# Nanobody design against ribosome-binding factor A

The target was ribosome-binding factor A from Carboxydothermus hydrogenoformans.

Target sequence: MRVLASHKHERTAQAIKEAVAAIISREVKDPRLGFVSVTKVDLARDLSQAKIYISVYGSEEDKKNSFIALNSAKGFIKGELASRVRLRIMPELYFVEDPSIEYGARIMEILEGLKKEAGENESES

Starting nanobody, numbered sequentially along the chain: QVQLQESGGGLVQAGGSLRLSCAASEHTLDDYPMGWFRQAPGKEREFVAAIRGNGGSTYYADSVKGRFTISRDNAKRTQYLQMSSLKPEDTAVYYCAAGLLLGSPTAAENWDYWGQGTQVTVSS

A model of the two together, with the target as the first chain:
């Protein structure tokens, strides 16, 4: 029972991710929207809210303008989502910046530091 | 059946200009992102520029920013790449692309439809 419920929740989150990505790509007509990816959907267990993680390609200005456009289009996106994904209730959508770009850059800094320290130790030995 | 057809390639001296065109055969691409890639001999296909189907937002590779301008005319189902201040390093086959683009515009695998390419040669 728990395994089946978990699979359904995951499939629902994935369906939301795919639908929102398509709506953003084809249907949102706001000129402030740049090139974005939907990288993850974090769907609350009670379906009350969904965090839509967005990665923006381009400058900080592109990112700012893209989030303005997405938030302005939230009602439209919810309406399109309702026609594409079967949900018992429509979750509140929150567009958030994908931390994995920042985390990836931080991880690379840490890995470079570890390689430098390892290389320095090897050189001394 | 989706078909993309490039035109406007040719030979040009360094510092010159060319305008490439890409016509799409089907209205189903009217809302799709479109873009350009290029491939020089012995190199992998590299991203040049992209334009959203709705809203017209653009994105450029750093190597062409300020020199190239992508645009589209949805009524004619045509996109354009205006190339200025051309350099010998811009010599390549230029490919038109289109796709839903659910990921990075710079990754060739994220584009669904491709033209046959048009040669651009920039002499020094």

All structures and binding outcomes here were computed, and none was measured experimentally.

## The binder's loops at the target's helix and Phe35

Step 1 changed the binder's Tyr32 to Gly in CDR1, and Leu100 to Glu and Gly103 to Ala in CDR3. Predicted affinity decreased. Tyr32 and Leu100 had both rested against Arg26 in the target's helix. Glu100 formed a salt bridge with it, but Gly32 kept no lasting contact, the backbone hydrogen bond from position 100 to target Ser25 disappeared, and binder Leu102 left target Ala21. The charge pair apparently could not cover these losses. The starting design remained the baseline, which was replaced only when a variant improved on it.

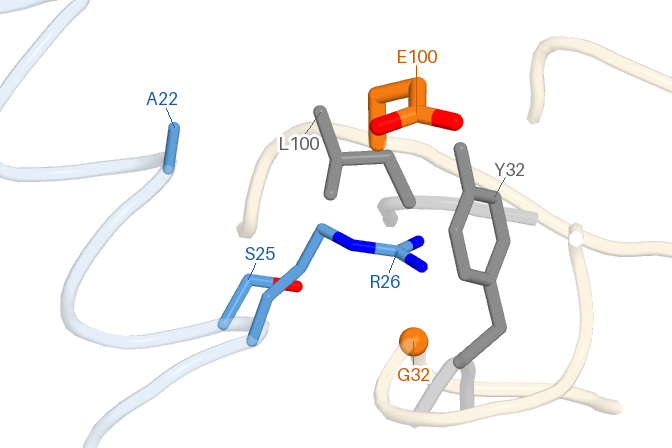
Leu100 to Glu and Tyr32 to Gly near target Ala22, Ser25 and Arg26, with old side chains gray, new ones orange and target residues blue. Only one of the repeated predictions is pictured each time, with dashes for its possible hydrogen bonds; the description keeps to bonds found in a majority of the models.

Step 2, Ile51 to Leu and Gly55 to Ala in CDR2, gave a poorer predicted binder. Both positions only grazed the target before and after. Elsewhere, binder Asn54 lost its packing on target Lys29, and CDR3 traded some contacts for others, so the cost may have been indirect.

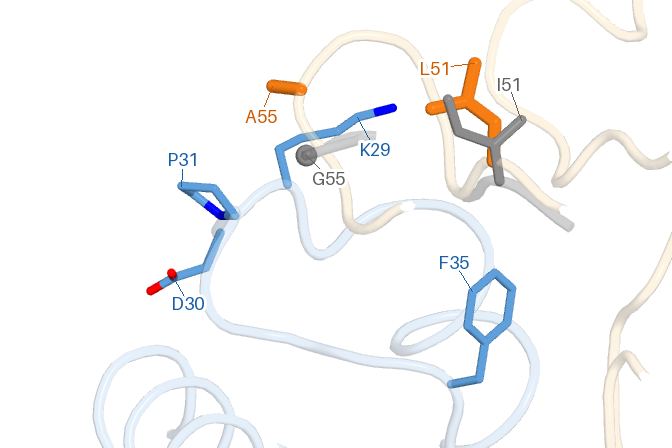
Gly55 to Ala and Ile51 to Leu beside target Lys29, Pro31 and Phe35.

Step 3 combined Tyr32 to Gln, Arg52 to Leu and Gly55 to Tyr, and the modelled interaction got much weaker. In the baseline, CDR2's Arg52 hydrogen-bonded to the backbone of target Ile24 and Val28 and lay along the Leu33–Phe35 loop. The variant could not be placed reliably, leaving no way to apportion the loss.

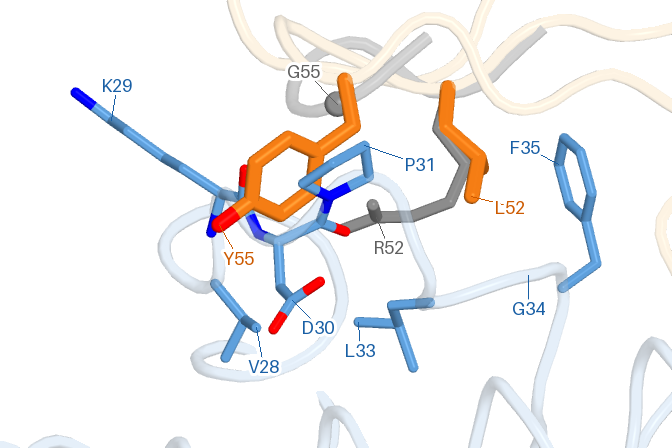
Arg52 to Leu and Gly55 to Tyr, overlaid on the baseline pose by target Val28 to Pro31 and Leu33 to Phe35.

With Asp31 to Trp in CDR1 and Ser104 to Leu in CDR3, step 4 was predicted to bind far worse. Asp31 had skimmed target Ser25 and Arg26, while Ser104 sat against target Tyr57. Either larger side chain might have crowded the interface, but no dependable arrangement emerged.

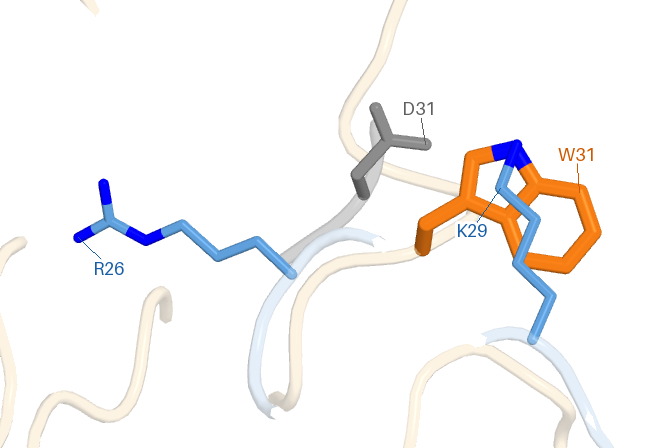
Asp31 to Trp near target Arg26 and Lys29.

Step 5 changed Arg52 to Lys, Tyr59 to Asp and Leu102 to Ala. Predicted affinity decreased sharply, and the binder's position became uncertain. CDR2's Tyr59 had covered target Phe35, Tyr57 and Gly58, and Leu102 had met Ala21. Although lysine preserved the charge at 52, the other changes removed much nonpolar surface, a plausible cost.

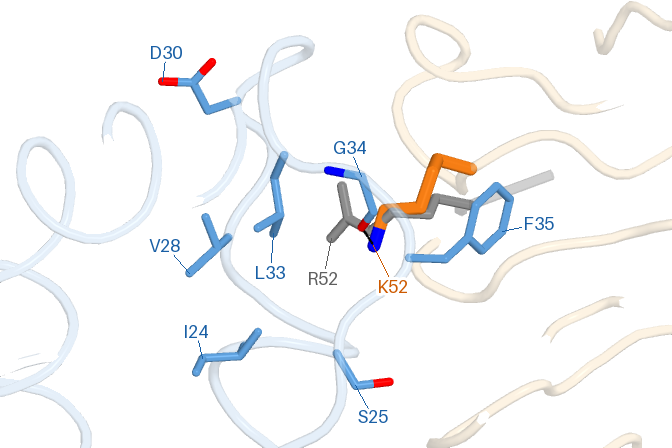
Arg52 to Lys among target Ile24, Ser25, Val28 and Leu33 to Phe35.

In step 6, Gly55 to Tyr and Thr58 to Tyr in CDR2 made the modelled interaction weaker. Tyr55 gained packing on target Pro31, while position 58 still only brushed Phe35. Despite extra contact with Phe35 elsewhere, the hydrogen bonds from binder Arg52 to target Ile24 and from binder Leu100 to target Ser25 were lost, suggesting a poorer fit against the helix.

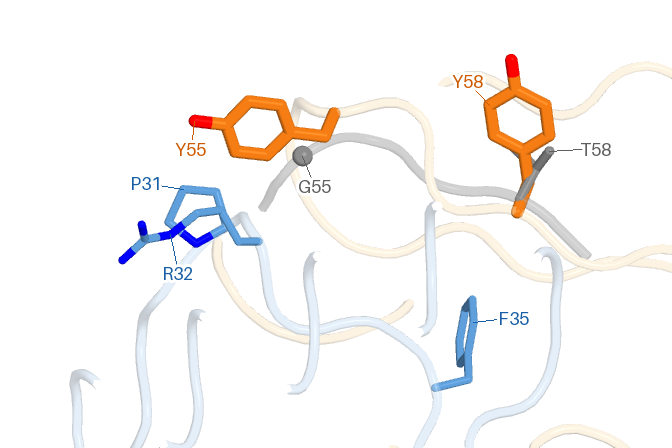
Gly55 to Tyr and Thr58 to Tyr by target Pro31, Arg32 and Phe35, with the old binder overlaid on the new pose.

Step 7 changed Asp31 to Gly and Pro33 to Ala in CDR1, and Leu100 to Gly in CDR3. The result was a better predicted binder. Gly100 kept the backbone hydrogen bond to target Ser25 but gave up packing on Arg26, and positions 31 and 33 remained marginal contacts. Smaller residues may have eased the approach to the helix, though the contacts did not explain the gain. All three changes entered the baseline.

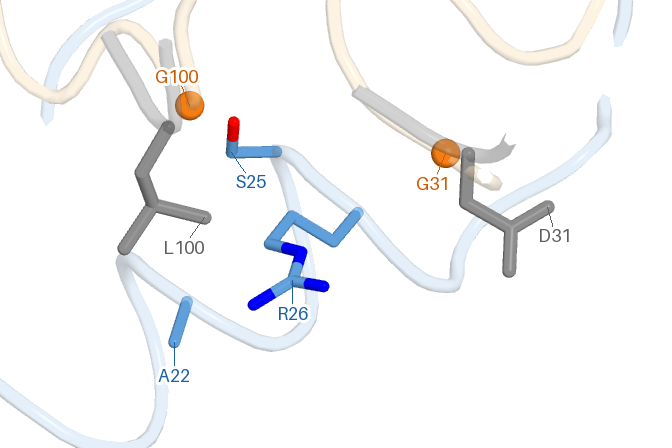
Leu100 to Gly and Asp31 to Gly facing target Ala22, Ser25 and Arg26.

## CDR3 and its neighbours between target Ser25 and Tyr57

Step 8 introduced Ile51 to His, Gly103 to Tyr and Ser104 to Met, and was predicted to bind much worse. Ile51 had only skirted target Phe35. Gly103 had lain near target Ser37 and Tyr57, and Ser104 both packed on Tyr57 and hydrogen-bonded to it through the backbone. The prediction settled on no trustworthy complex, perhaps because this turn had little room for large side chains.

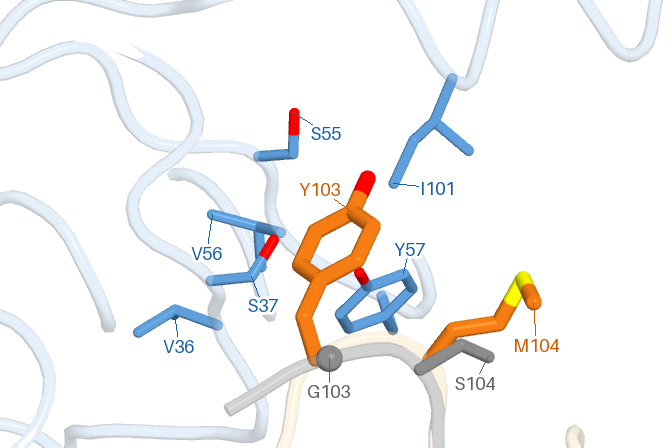
Gly103 to Tyr and Ser104 to Met, overlaid on the baseline pose near target Val36, Ser37 and Tyr57.

For step 9, Gly100 to Phe and Ser104 to Val, predicted affinity decreased steeply. The new side chains packed on the target, Phe100 on Ser25 and Arg26 and Val104 on Tyr57, but both positions lost their backbone hydrogen bonds. Binder Tyr32 also left Arg26. Added hydrophobic bulk seemed a poor exchange for close backbone contact.

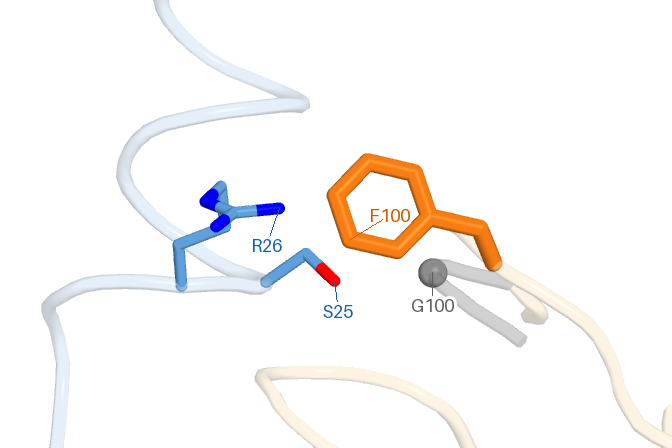
Gly100 to Phe beside target Ser25 and Arg26.

Step 10 changed Tyr32 to Asp, Ala33 to Val and Ser104 to Tyr, producing a far poorer predicted binder. Asp32 replaced packing with a salt bridge to target Arg26, Val33 packed on target Phe35, and Tyr104 reached target Tyr57 and Ile101. Against these gains, position 104 lost its hydrogen bond, as did binder Ser57 with the backbone of target Pro31. More contacts evidently did not guarantee a better fit.

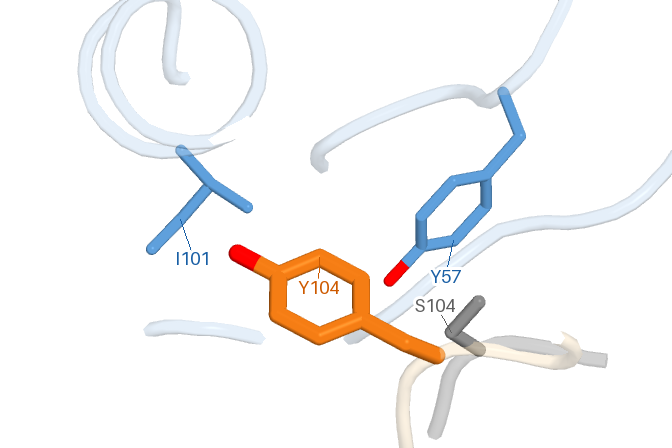
Ser104 to Tyr next to target Tyr57 and Ile101.

The changes in step 11 were Gly53 to Trp in CDR2, Leu102 to Val and Ser104 to Val. The modelled interaction got weaker. Trp53, like the glycine, found no lasting partner, and Val102 stayed on target Ala21. Val104 lost the hydrogen bond and most contact with target Tyr57, and binder Arg52 released target Ile24, either of which could have contributed.

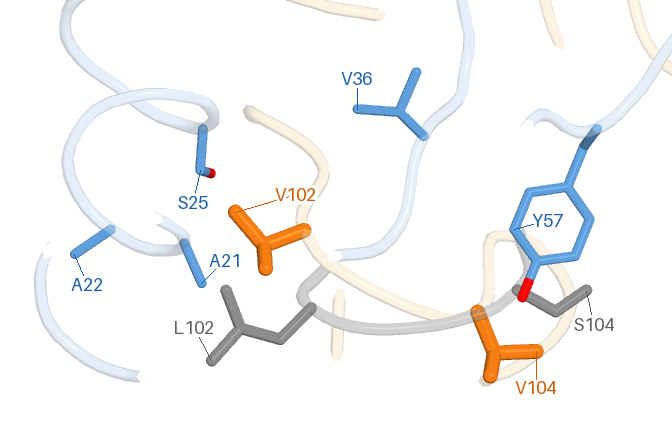
Leu102 to Val and Ser104 to Val near target Ala21, Ala22, Ser25 and Tyr57.

## The target's Phe35 patch and Arg26

Step 12, Ile51 to Tyr and Tyr59 to Asn, was predicted to bind far worse. Ile51 had been peripheral, whereas Tyr59 lay on target Phe35 and Gly58. A short polar side chain would cover that surface poorly, but the variant's placement was too uncertain to confirm this.

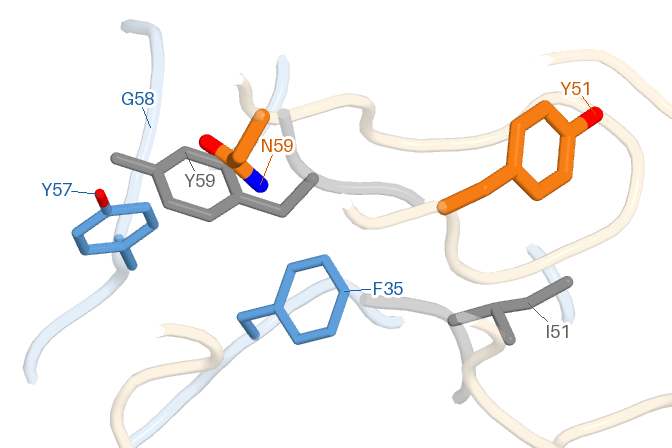
Tyr59 to Asn and Ile51 to Tyr by target Phe35, Tyr57 and Gly58.

Step 13 changed Tyr32 to Lys and Leu101 to Ile, and predicted affinity decreased. Lys32 put a positive charge near target Arg26, a likely repulsion. Ile101, branched closer to the backbone than leucine, lost the packing on target Phe35, and neighbouring Gly100 lost its hydrogen bond to target Ser25.

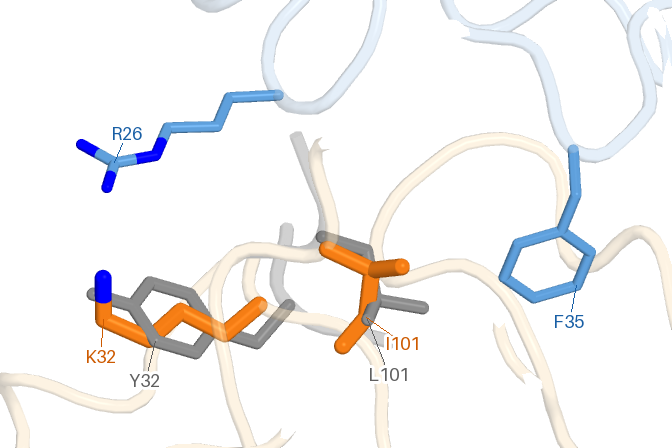
Leu101 to Ile and Tyr32 to Lys near target Phe35 and Arg26.

With Leu29 to Ser in CDR1 and Ser104 to Gly, step 14 made the modelled interaction stronger. Leu29 had made no persistent contact, but Ser29 hydrogen-bonded to target Arg26. Gly104 gave up the serine's bond and packing with target Tyr57, while binder Thr106 gained packing there and binder Ala33 settled on target Phe35. These gains may have outweighed the loss, and both changes were carried forward.

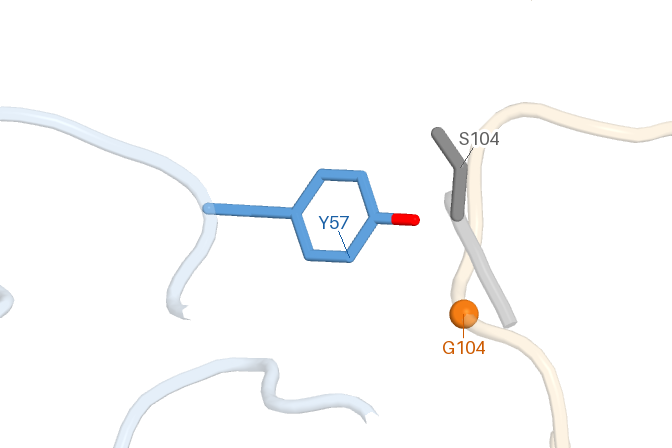
Ser104 to Gly beside target Tyr57.

Step 15 changed Tyr32 to Phe, Arg52 to Tyr and Leu102 to Phe, giving a much poorer predicted binder. The old residues had met the target at Arg26, at the backbone of Ile24, Ser25 and Val28, and at Ala22, respectively. Rigid rings at 52 and 102 may have fitted badly, though no credible binding geometry was found.

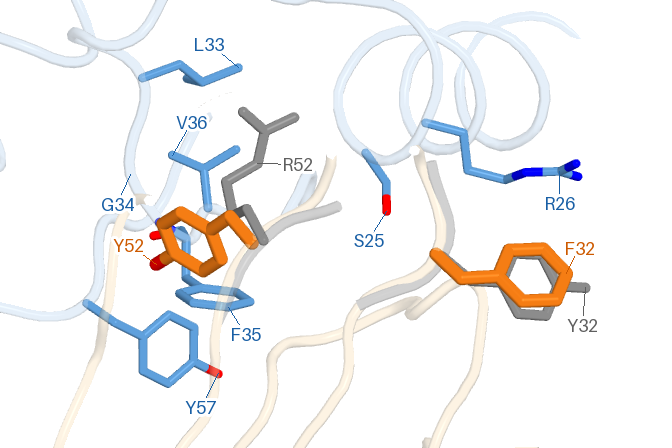
Arg52 to Tyr and Tyr32 to Phe, overlaid on the baseline pose by target Ser25, Arg26 and Leu33 to Val36.

## CDR2 and CDR3 around target Phe35 and Tyr57

In step 16, Gly100 to Asn, Leu101 to Phe and Pro105 to Thr, all in CDR3, decreased predicted affinity greatly. Gly100 had bonded to target Ser25, Leu101 had packed on Phe35, and Pro105 on both Phe35 and Tyr57. The binder no longer docked convincingly, possibly because changing both glycine and proline reshaped the loop.

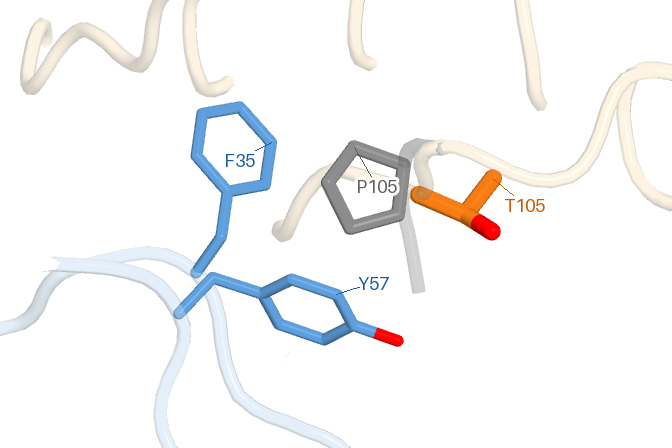
Pro105 to Thr, overlaid on the baseline pose at target Phe35 and Tyr57.

Step 17 paired Ile51 to Glu with Pro105 to Arg and was predicted to bind much worse. Its position on the target was unresolved. Arginine would lack proline's compact fit against the two target rings, and a charge at 51, usually an inward-facing position in nanobodies, might have disturbed CDR2.

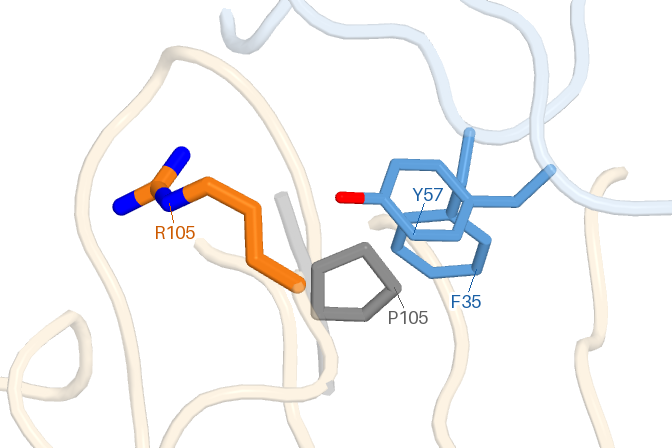
Pro105 to Arg, overlaid on the baseline pose next to target Phe35 and Tyr57.

Step 18 changed Arg52 to Leu and Gly104 back to Ser. Predicted affinity increased, and both changes were kept. The binder shifted, with Leu52 packing on target Ser25 and Phe35 in place of arginine's hydrogen bonds, and Ser104 regaining its bond and packing with target Tyr57. Binder Ser29, Tyr32 and Asn54 lost their contacts with target Arg26, but the backbones of binder Gly31 and Gly53 now bonded to Ser25. The shorter leucine may have allowed this approach. It had also been part of the losing variant in step 3, so its value probably depended on the surrounding residues.

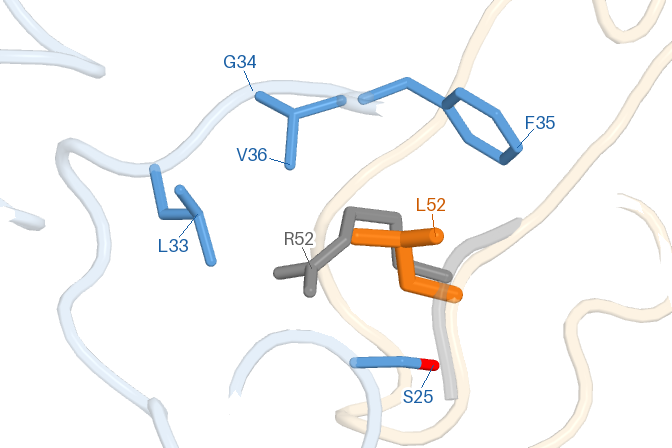
Arg52 to Leu by target Ser25 and Leu33 to Val36, with the old binder overlaid on the new pose.

## What the target wants from a binder

Step 18 gave the best design, a far better predicted binder than the start, with a confidently modelled interface. It carried Leu29 to Ser, Asp31 to Gly, Pro33 to Ala, Arg52 to Leu and Leu100 to Gly.

Final sequence: QVQLQESGGGLVQAGGSLRLSCAASEHTSDGYAMGWFRQAPGKEREFVAAILGNGGSTYYADSVKGRFTISRDNAKRTQYLQMSSLKPEDTAVYYCAAGGLLGSPTAAENWDYWGQGTQVTVSS

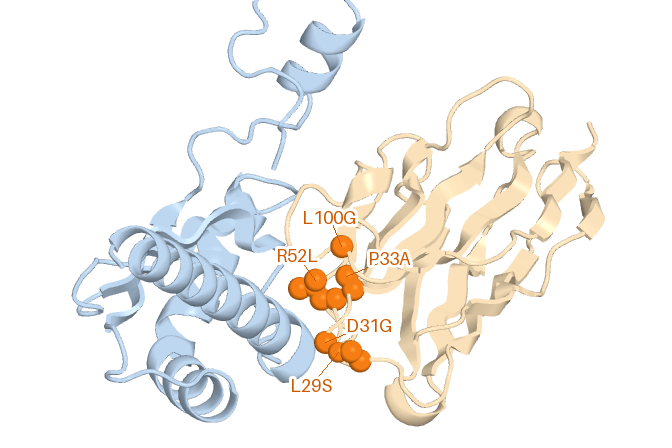
The whole final complex, with the target pale blue, the binder pale orange and side chains that differ from the start as orange spheres.

The predictions favored compact nonpolar side chains around target Phe35, supplied by binder Ala33, Ala50, Leu52 and Pro105, with the aromatic Tyr59 also covering target Tyr57 and Gly58. At target Ser25 they favored close backbone hydrogen bonding, through binder Gly31, Gly53 and Asn54. Binder Ser57 bonded to the backbone of the target's Leu33–Gly34 loop, and Asp30 paired with target Arg26. In CDR3, Leu101 and Leu102 lay along the target's helix, Leu101 also bonded backbone to backbone with the strand at Val38, and positions 100 and 104 did best when small.

The predictions disfavored variants with anything larger than serine at 104, bulk at 103, a positive charge facing Arg26, or a replacement for Tyr59 or Pro105. Added salt bridges and larger rings did not rescue variants that lost backbone hydrogen bonds. Every step combined changes, so these preferences are inferences from combinations.